Thymidylate kinase, here from Campylobacter fetus subsp. fetus, phosphorylates thymidine monophosphate to help supply DNA synthesis. The site in question is built mostly from helices and loops, and mixes charged side chains with leucines and aromatic rings.

The target sequence is: MLVNFEGVDGVGKSTQISLLKEFRNDAVITKEPGGTEFGLMVRDYLLKNASKISNKTEIFLFLADRAEHYEKVLKPNYANLVLNDRSFVSGMAYAMANDSSLDIGLLLDLNKFALNSDLGDKFVFLKADEILLRNRLFSRGTSDEIEMRGIEYLMRVQGFMSIILSDLKFDVLEIDASLEVLEIQEKIRKFI

The starting design is a 63-residue minibinder: MSFLENLTGDGALDEIEDWYLDQQRAIRAAYGGTDEYARQLAQLERLYEELKRIVAEKRKERQ

The two are predicted to dock like this:
């Protein structure tokens, strides 16, 4: 069973995945990008060079990571519980946040190609409001300009995540990320 | 609670890296093609390096 965890930075995906691993110690934990040796190279390249490449180049790099991750991790584990930190939903949401003129149908078809149409069984979607993101992502030393820009962008990404998950009719658990950590975990365990 | 309060966890560097990637994308969306772009990236990079130093210092304190 493939469970994809979705949400912008600061919503607590890794915390919930780690706690769920304690409950289901047979689970395989993985992530995108960086779930494979090749994926780690893609992640490192993006950390150093994302500002120097086009939006389309970035999309294709994430698709390449996703295709390798499918072949090396997701496909071989089809009989296991797999907990995936980010999925094609993140890839589509970031792409659309960077260029809202992109066709959601085209982006979906590219990801179906990369994943051999194996999109996953369940989605856990952790949602945040602006106050939560401000409190979790920014320190007292951060300028108001950095905070406003970062929050606005992440709220756009989250908005596209919501649209993609709603329109595609997946088995989705949507959770308010401001709930207590163990309350969120209890909902996830009942859903899995 | 901010992710800065949890910077001693095993995943703290990965969380800072994910944040840094998102901030680079945000700057590109807001300032790409403008004279301000380089200044905004330099400001972000200084903050990123500071966050990495904090993680390293907190890990030493736990040893």

Its first helix provides most of the contacts, helped by an N-terminal loop and a second helix. All structures and binding outcomes here are computed predictions, not measurements. A script picks the substitutions, always in the binder, and each design is compared with the incumbent, the best so far.

We begin with E15L, R25Y, R39Y and L47M. The binder's Glu15 hydrogen-bonds to target Ser14, while its Arg25 pairs with target Glu58 and lies against Phe62, Tyr94 and Tyr153. The other two positions make no consistent contact. The substitutions are predicted to make it bind worse. No reliable bound structure emerges, so lost polar contacts are only a possible cause.

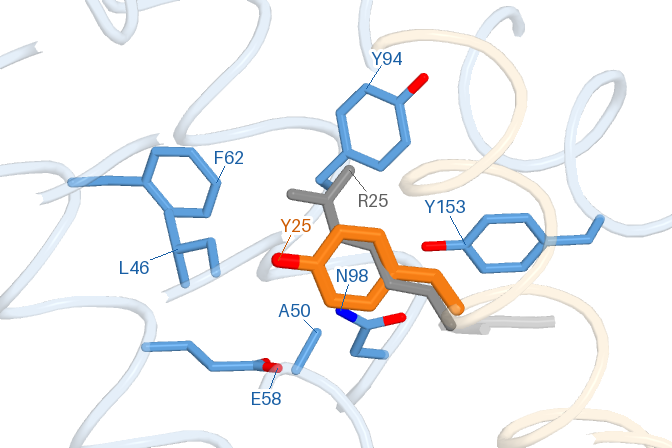
R25Y near target Glu58, Phe62, Tyr94 and Tyr153, with the old side chain gray, the new one orange and target residues blue. The close-ups each come from a single predicted structure, whose polar contacts are dashed; the text goes by what most predictions agree on, which may be fewer bonds.

Next come D22K, R25F and R28Y. Besides Arg25, these replace Asp22, which hydrogen-bonds to target Tyr94 near Asp9, and Arg28, which bonds to the target backbone at Ala50 and Ile53. The predicted complex is much weaker, with no dependable geometry. Rigid rings may be poor stand-ins for flexible arginines, though the charge reversal could matter too.

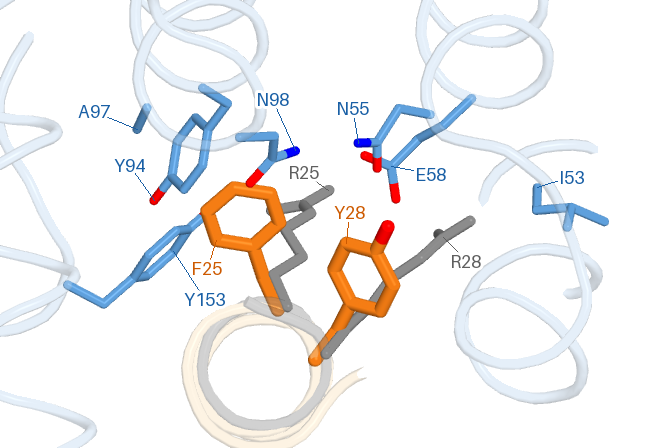
R28Y and R25F, overlaid on the incumbent's pose, near target Ile53, Asn55, Glu58 and Tyr94.

Another design combines E15K, E17L, Y37F and L47P. In the incumbent, Glu15 bonds to target Ser14, Glu17 forms a salt bridge with target Arg43, and Tyr37 bonds to the backbone of target Ser51. Binder Leu47 has no regular partner. Per the model, binding moves downward, and the pose is uncertain. Polar groups disappear and a proline enters the second helix, and either could hurt.

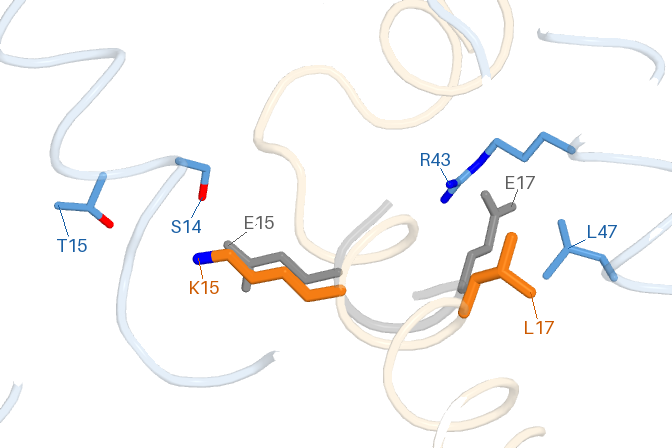
E17L and E15K, overlaid on the incumbent's pose, with target Ser14, Thr15, Arg43 and Leu47.

M1E, E17D, A26Y and L41S shorten Glu17 and replace Met1, which grazes the target, Ala26, which sits against target Arg149 and Tyr153, and Leu41, which meets target Ser51. Computationally, this binder compares unfavorably with the incumbent and cannot be placed reliably. A tyrosine may crowd the alanine's spot, but nothing isolates that effect.

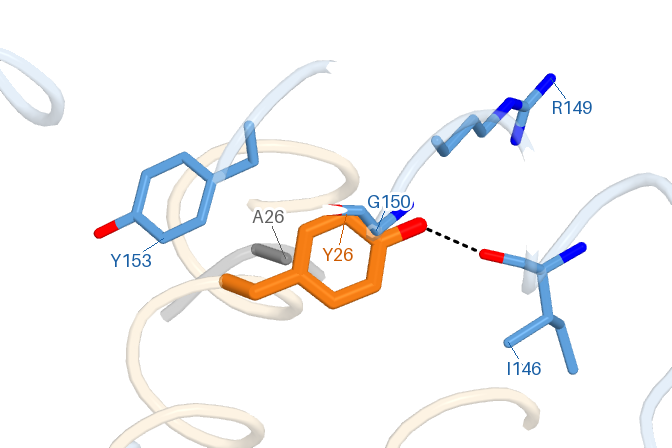
A26Y beside target Ile146, Arg149, Gly150 and Tyr153.

Then come D14E, Q24L, R25L and R39G. Asp14 pairs with target Lys31, Gln24 brushes the target from Leu46 to Ser51, Arg25 pairs with target Glu58, and Arg39 has no stable contact. The set is predicted to make the binder bind worse. With no trustworthy structure, the cause stays open, although glycine generally destabilizes helices.

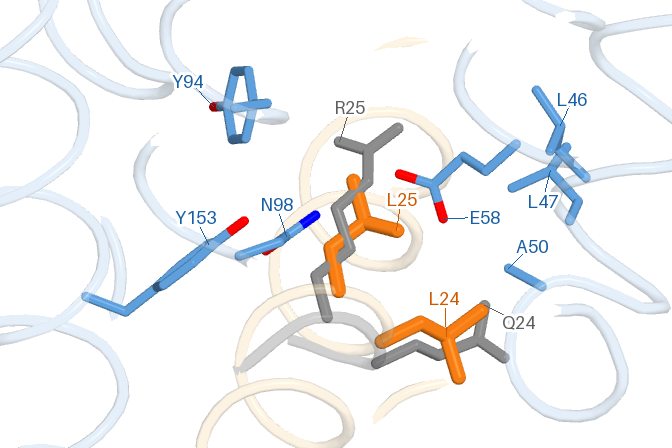
R25L and Q24L near target Leu46, Leu47, Glu58 and Tyr94.

R25L also appears with L21Q, R39Y and Q40L. Leu21 rests against target Leu46 and Leu47, and Gln40 hydrogen-bonds to target Arg149. When these substitutions are introduced, the modelled complex is far weaker and its arrangement unclear. Putting a polar amide against the target's leucines plausibly contributes.

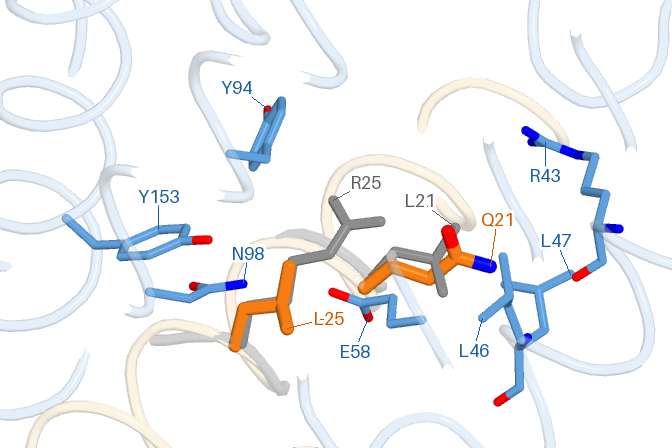
R25L and L21Q, overlaid on the incumbent's pose, near target Leu46, Leu47, Glu58 and Tyr94.

E17Q and R28Y neutralize the partner of target Arg43 and replace the arginine that bonds to the backbone of target Ala50 and Ile53. Predicted binding falls steeply, and no convincing pose is found. Both R28Y designs fare very poorly, suggesting a ring is unsuitable there, but both carry other changes.

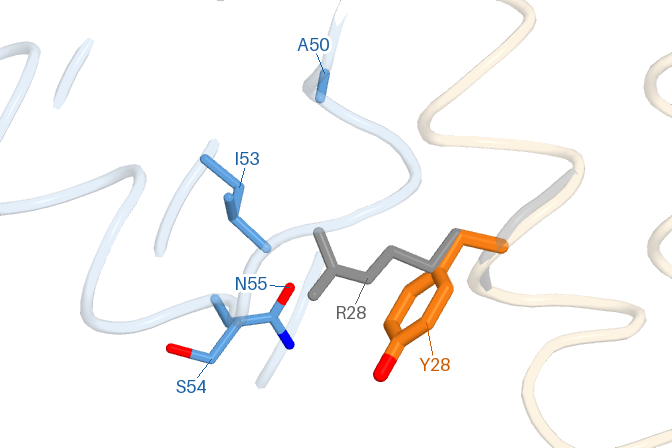
R28Y, overlaid on the incumbent's pose, beside target Ala50, Ile53, Ser54 and Asn55.

S2G and Q24Y replace Ser2, which touches target Arg136, and Gln24, which lightly meets target Leu46, Leu47, Ala50 and Ser51. Computationally, this design compares very unfavorably with the incumbent, and its placement is unreliable. Light contact need not mean spare room, and tyrosine may be too bulky here.

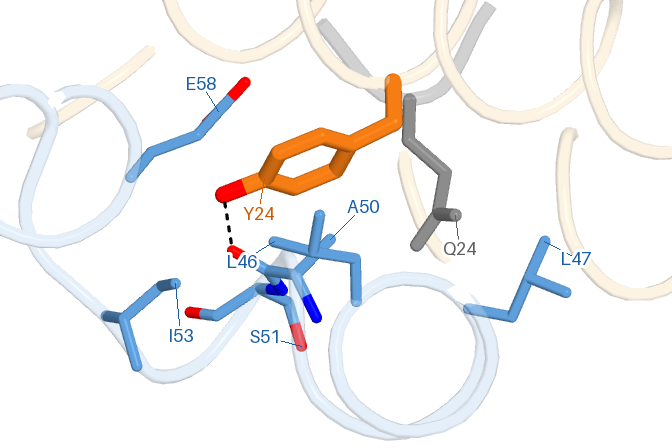
Q24Y among target Leu46, Leu47, Ala50 and Ser51.

A29V and Q43E alter Ala29, which has no lasting contact, and Gln43, which lies against target Ile146. Together they are predicted to make the binder bind better, and this design becomes the incumbent. Val29 reaches target Asn98 and Tyr153, and Glu43 stays against Ile146, while binder Tyr31 loses its packing with target Arg149. Valine may fill a small gap, though the credit belongs to the pair.

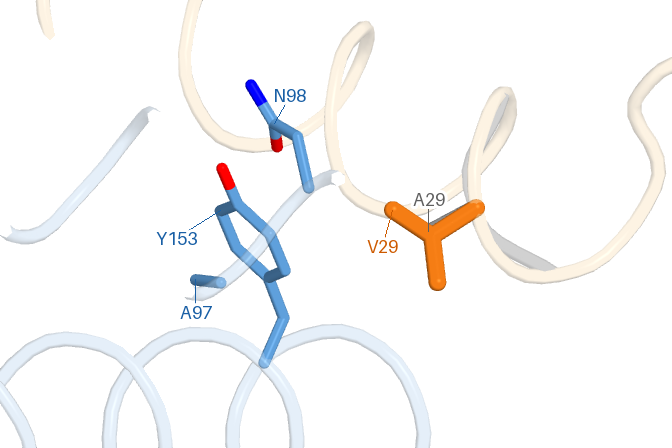
A29V next to target Ala97, Asn98 and Tyr153.

On that background come W19F and R28K. Trp19 lies against target Leu137 and bonds to its backbone, and Arg28 now engages target Ala50, Asn55 and Glu58. The predicted complex is about as tight as before, so the incumbent stays. Phe19 gives up hydrogen bonding but touches target Leu137 and Phe138, while Lys28 bonds to target Asn55 and the Ile53 backbone. Gains and losses may roughly cancel.

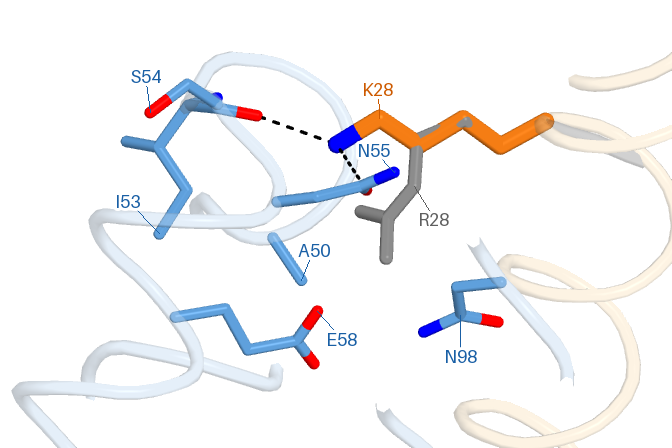
R28K near target Ala50, Ile53, Asn55 and Glu58.

W19F is also combined with L21I, R25M and E36K. Trp19 meets target Leu137, Leu21 the target's Leu46 and Leu47, and Arg25 target Glu58 and nearby rings, while Glu36 has no fixed partner. Per the model, binding moves upward, and all four substitutions carry forward.

Phe19 nestles against target Asp9, Leu137 and Phe138, and Ile21 keeps the leucine contacts. Met25 lies along target Glu58 and Tyr94. Lys36 gains a salt bridge to target Glu145, as does binder Asp22 to target Arg86. Arg25's salt bridge therefore looks dispensable. Perhaps that spot prefers a flexible, unbranched chain, which arginine and methionine offer but leucine and rings do not.

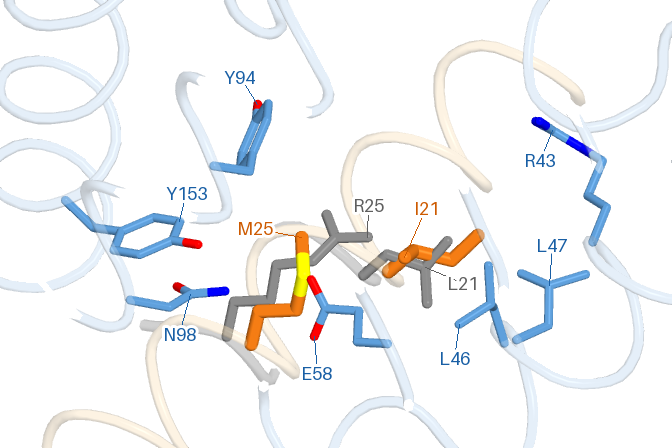
R25M and L21I with target Leu46, Leu47, Glu58, Tyr94 and Tyr153.

The next design carries D10E, R28K and Q40K. Asp10 makes no sustained contact, Arg28 bonds to target Ala50, Ile53, Asn55 and Glu58, and Gln40 now only skims target Glu145 and Ile146. Computationally, it compares favorably with the incumbent and replaces it.

Glu10 remains unengaged, and Lys28 preserves the arginine's polar contacts. Lys40 lies across target Glu145 and Ile146 and pairs with the glutamate, which loses its bond to binder Tyr31. Binder Met25 also reaches target Asn98 and Tyr153. The new charge pair is a plausible source of the gain, though it is not tested alone.

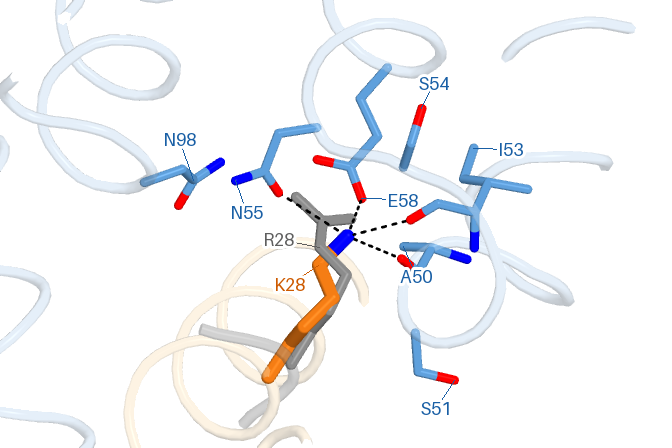
R28K with target Ala50, Ser51, Ile53, Asn55 and Glu58.

F3R, E5R and K40P replace that lysine, along with Phe3, which lies against target Gly10 and Arg136, and Glu5, which grazes target Ser139. They are predicted to make the binder bind worse. Arg3 contacts target Asn135 and Arg136, Arg5 finds no consistent partner, and Pro40 scarcely reaches target Ile146. Binder Arg39 picks up a salt bridge to target Glu145, but that may not offset the lost packing and a proline in the helix.

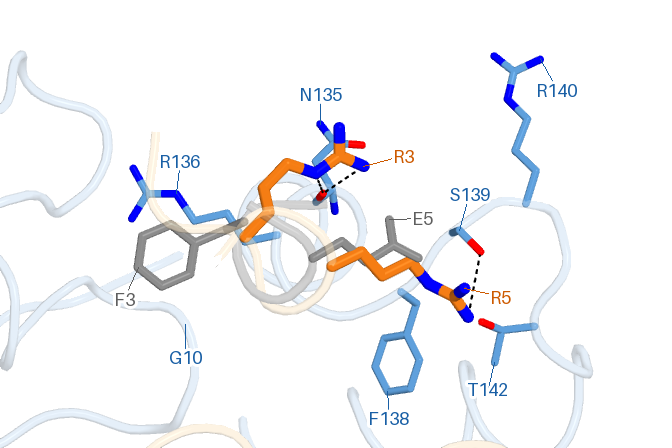
F3R and E5R near target Gly10, Asn135, Arg136 and Ser139.

D18E and Q24Y lengthen Asp18, which pairs with target Arg43, and replace Gln24, now hydrogen-bonded to target Ser51 and the Leu47 backbone. When they are introduced, the predicted complex is much weaker, with no credible pose. This echoes the earlier Q24Y design, although the longer acid might also fit poorly.

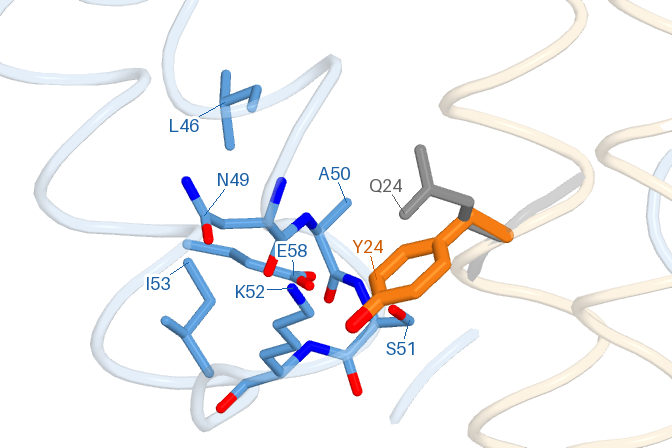
Q24Y, overlaid on the incumbent's pose, near target Leu46, Ala50, Ser51 and Lys52.

Q24R, K40E and L47T change the same glutamine, the lysine paired with target Glu145, and binder Leu47, which now touches target Phe138. Per the model, binding drops sharply. Arg24 keeps a bond to target Ser51 but loses the backbone bonds and approaches target Lys52. Glu40 faces target Glu145, and Thr47 only brushes target Thr142. Like-charge repulsion at both sites probably adds to the lost contacts.

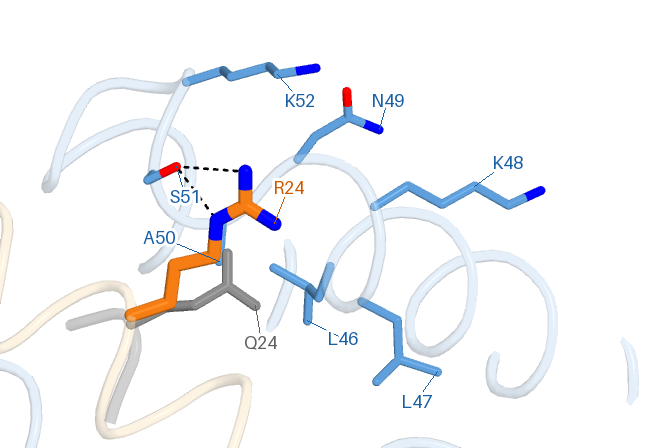
Q24R beside target Leu47, Ala50, Ser51 and Lys52.

E5I, D18V and E43L each exchange an acid for a hydrophobic residue. Glu5 skims target Ser139, Asp18 pairs with target Arg43, and Glu43 bonds to target Ser143 beside Ile146. Computationally, this binder compares very unfavorably with the incumbent, and its pose is unresolved. Both replacements for Asp18 accompany large losses, so its charge and length may each matter.

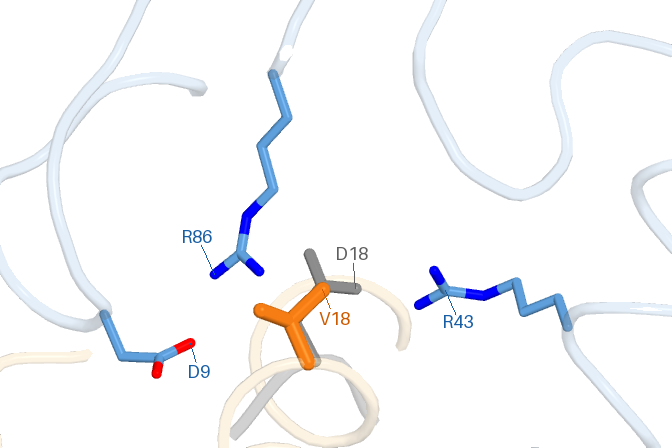
D18V, overlaid on the incumbent's pose, with target Asp9, Arg43 and Arg86.

E15D and A30M shorten Glu15, which bonds to target Ser14, and enlarge Ala30, which meets target Arg149. The pair is predicted to make the binder bind worse. Asp15 keeps the bond but sits near target Asp85. Met30 adds contact with target Tyr153, while binder Met25 loses both that ring and target Asn98. Repulsion or competition for space could be responsible.

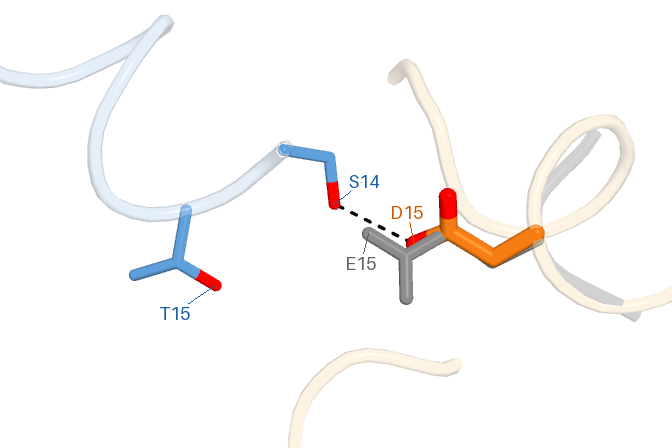
E15D next to target Ser14 and Thr15.

M1E, S2Q, E17W and V29Q alter two terminal residues that touch the target only lightly, plus Glu17, paired with target Arg43, and Val29, set against target Asn98. The modelled complex is far weaker and lacks a well-defined structure. Losing the salt bridge may contribute, but the earlier E17D design suggests that charge alone might not suffice.

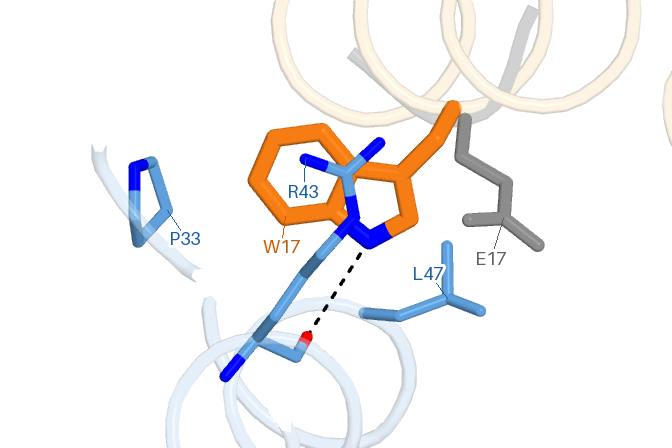
E17W near target Pro33, Arg43 and Leu47.

The best design overall carries D10E, W19F, L21I, R25M, R28K, A29V, E36K, Q40K and Q43E. It is predicted to bind far better than the start, with a confidently modelled interface.

Its sequence is: MSFLENLTGEGALDEIEDFYIDQQMAIKVAYGGTDKYARKLAELERLYEELKRIVAEKRKERQ

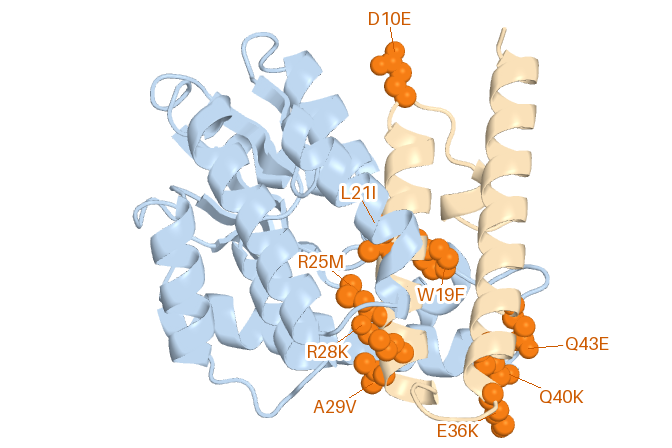
The whole final complex, with the target pale blue, the binder pale orange and side chains that differ from the start as orange spheres.

Because substitutions always come in groups, the lessons for single positions are inferences. The predictions favor keeping the first helix's acids at their original lengths: Asp14 for target Lys31, Glu15 for Ser14, Glu17 and Asp18 for Arg43, and Asp22 for Arg86 and Tyr94. Facing the target's Leu47 to Glu58 stretch, they favor glutamine at binder position 24 and lysine or arginine at 28, all able to donate hydrogen bonds to the backbone.

For packing, they favor an aromatic residue at binder position 19 against target Leu137, a branched hydrophobic one at 21 against Leu46 and Leu47, methionine at 25 beside Tyr94, and valine at 29 against Asn98. Small alanines appear to suit positions 26 and 30. On the second helix, the favored pattern is lysine at 36 and 40 for target Glu145, with glutamate at 43 for Ser143.

The predictions disfavor rings at binder positions 24, 25, 26 and 28, a polar residue at 21, prolines in the second helix, and new like charges facing target Lys52 or Glu145.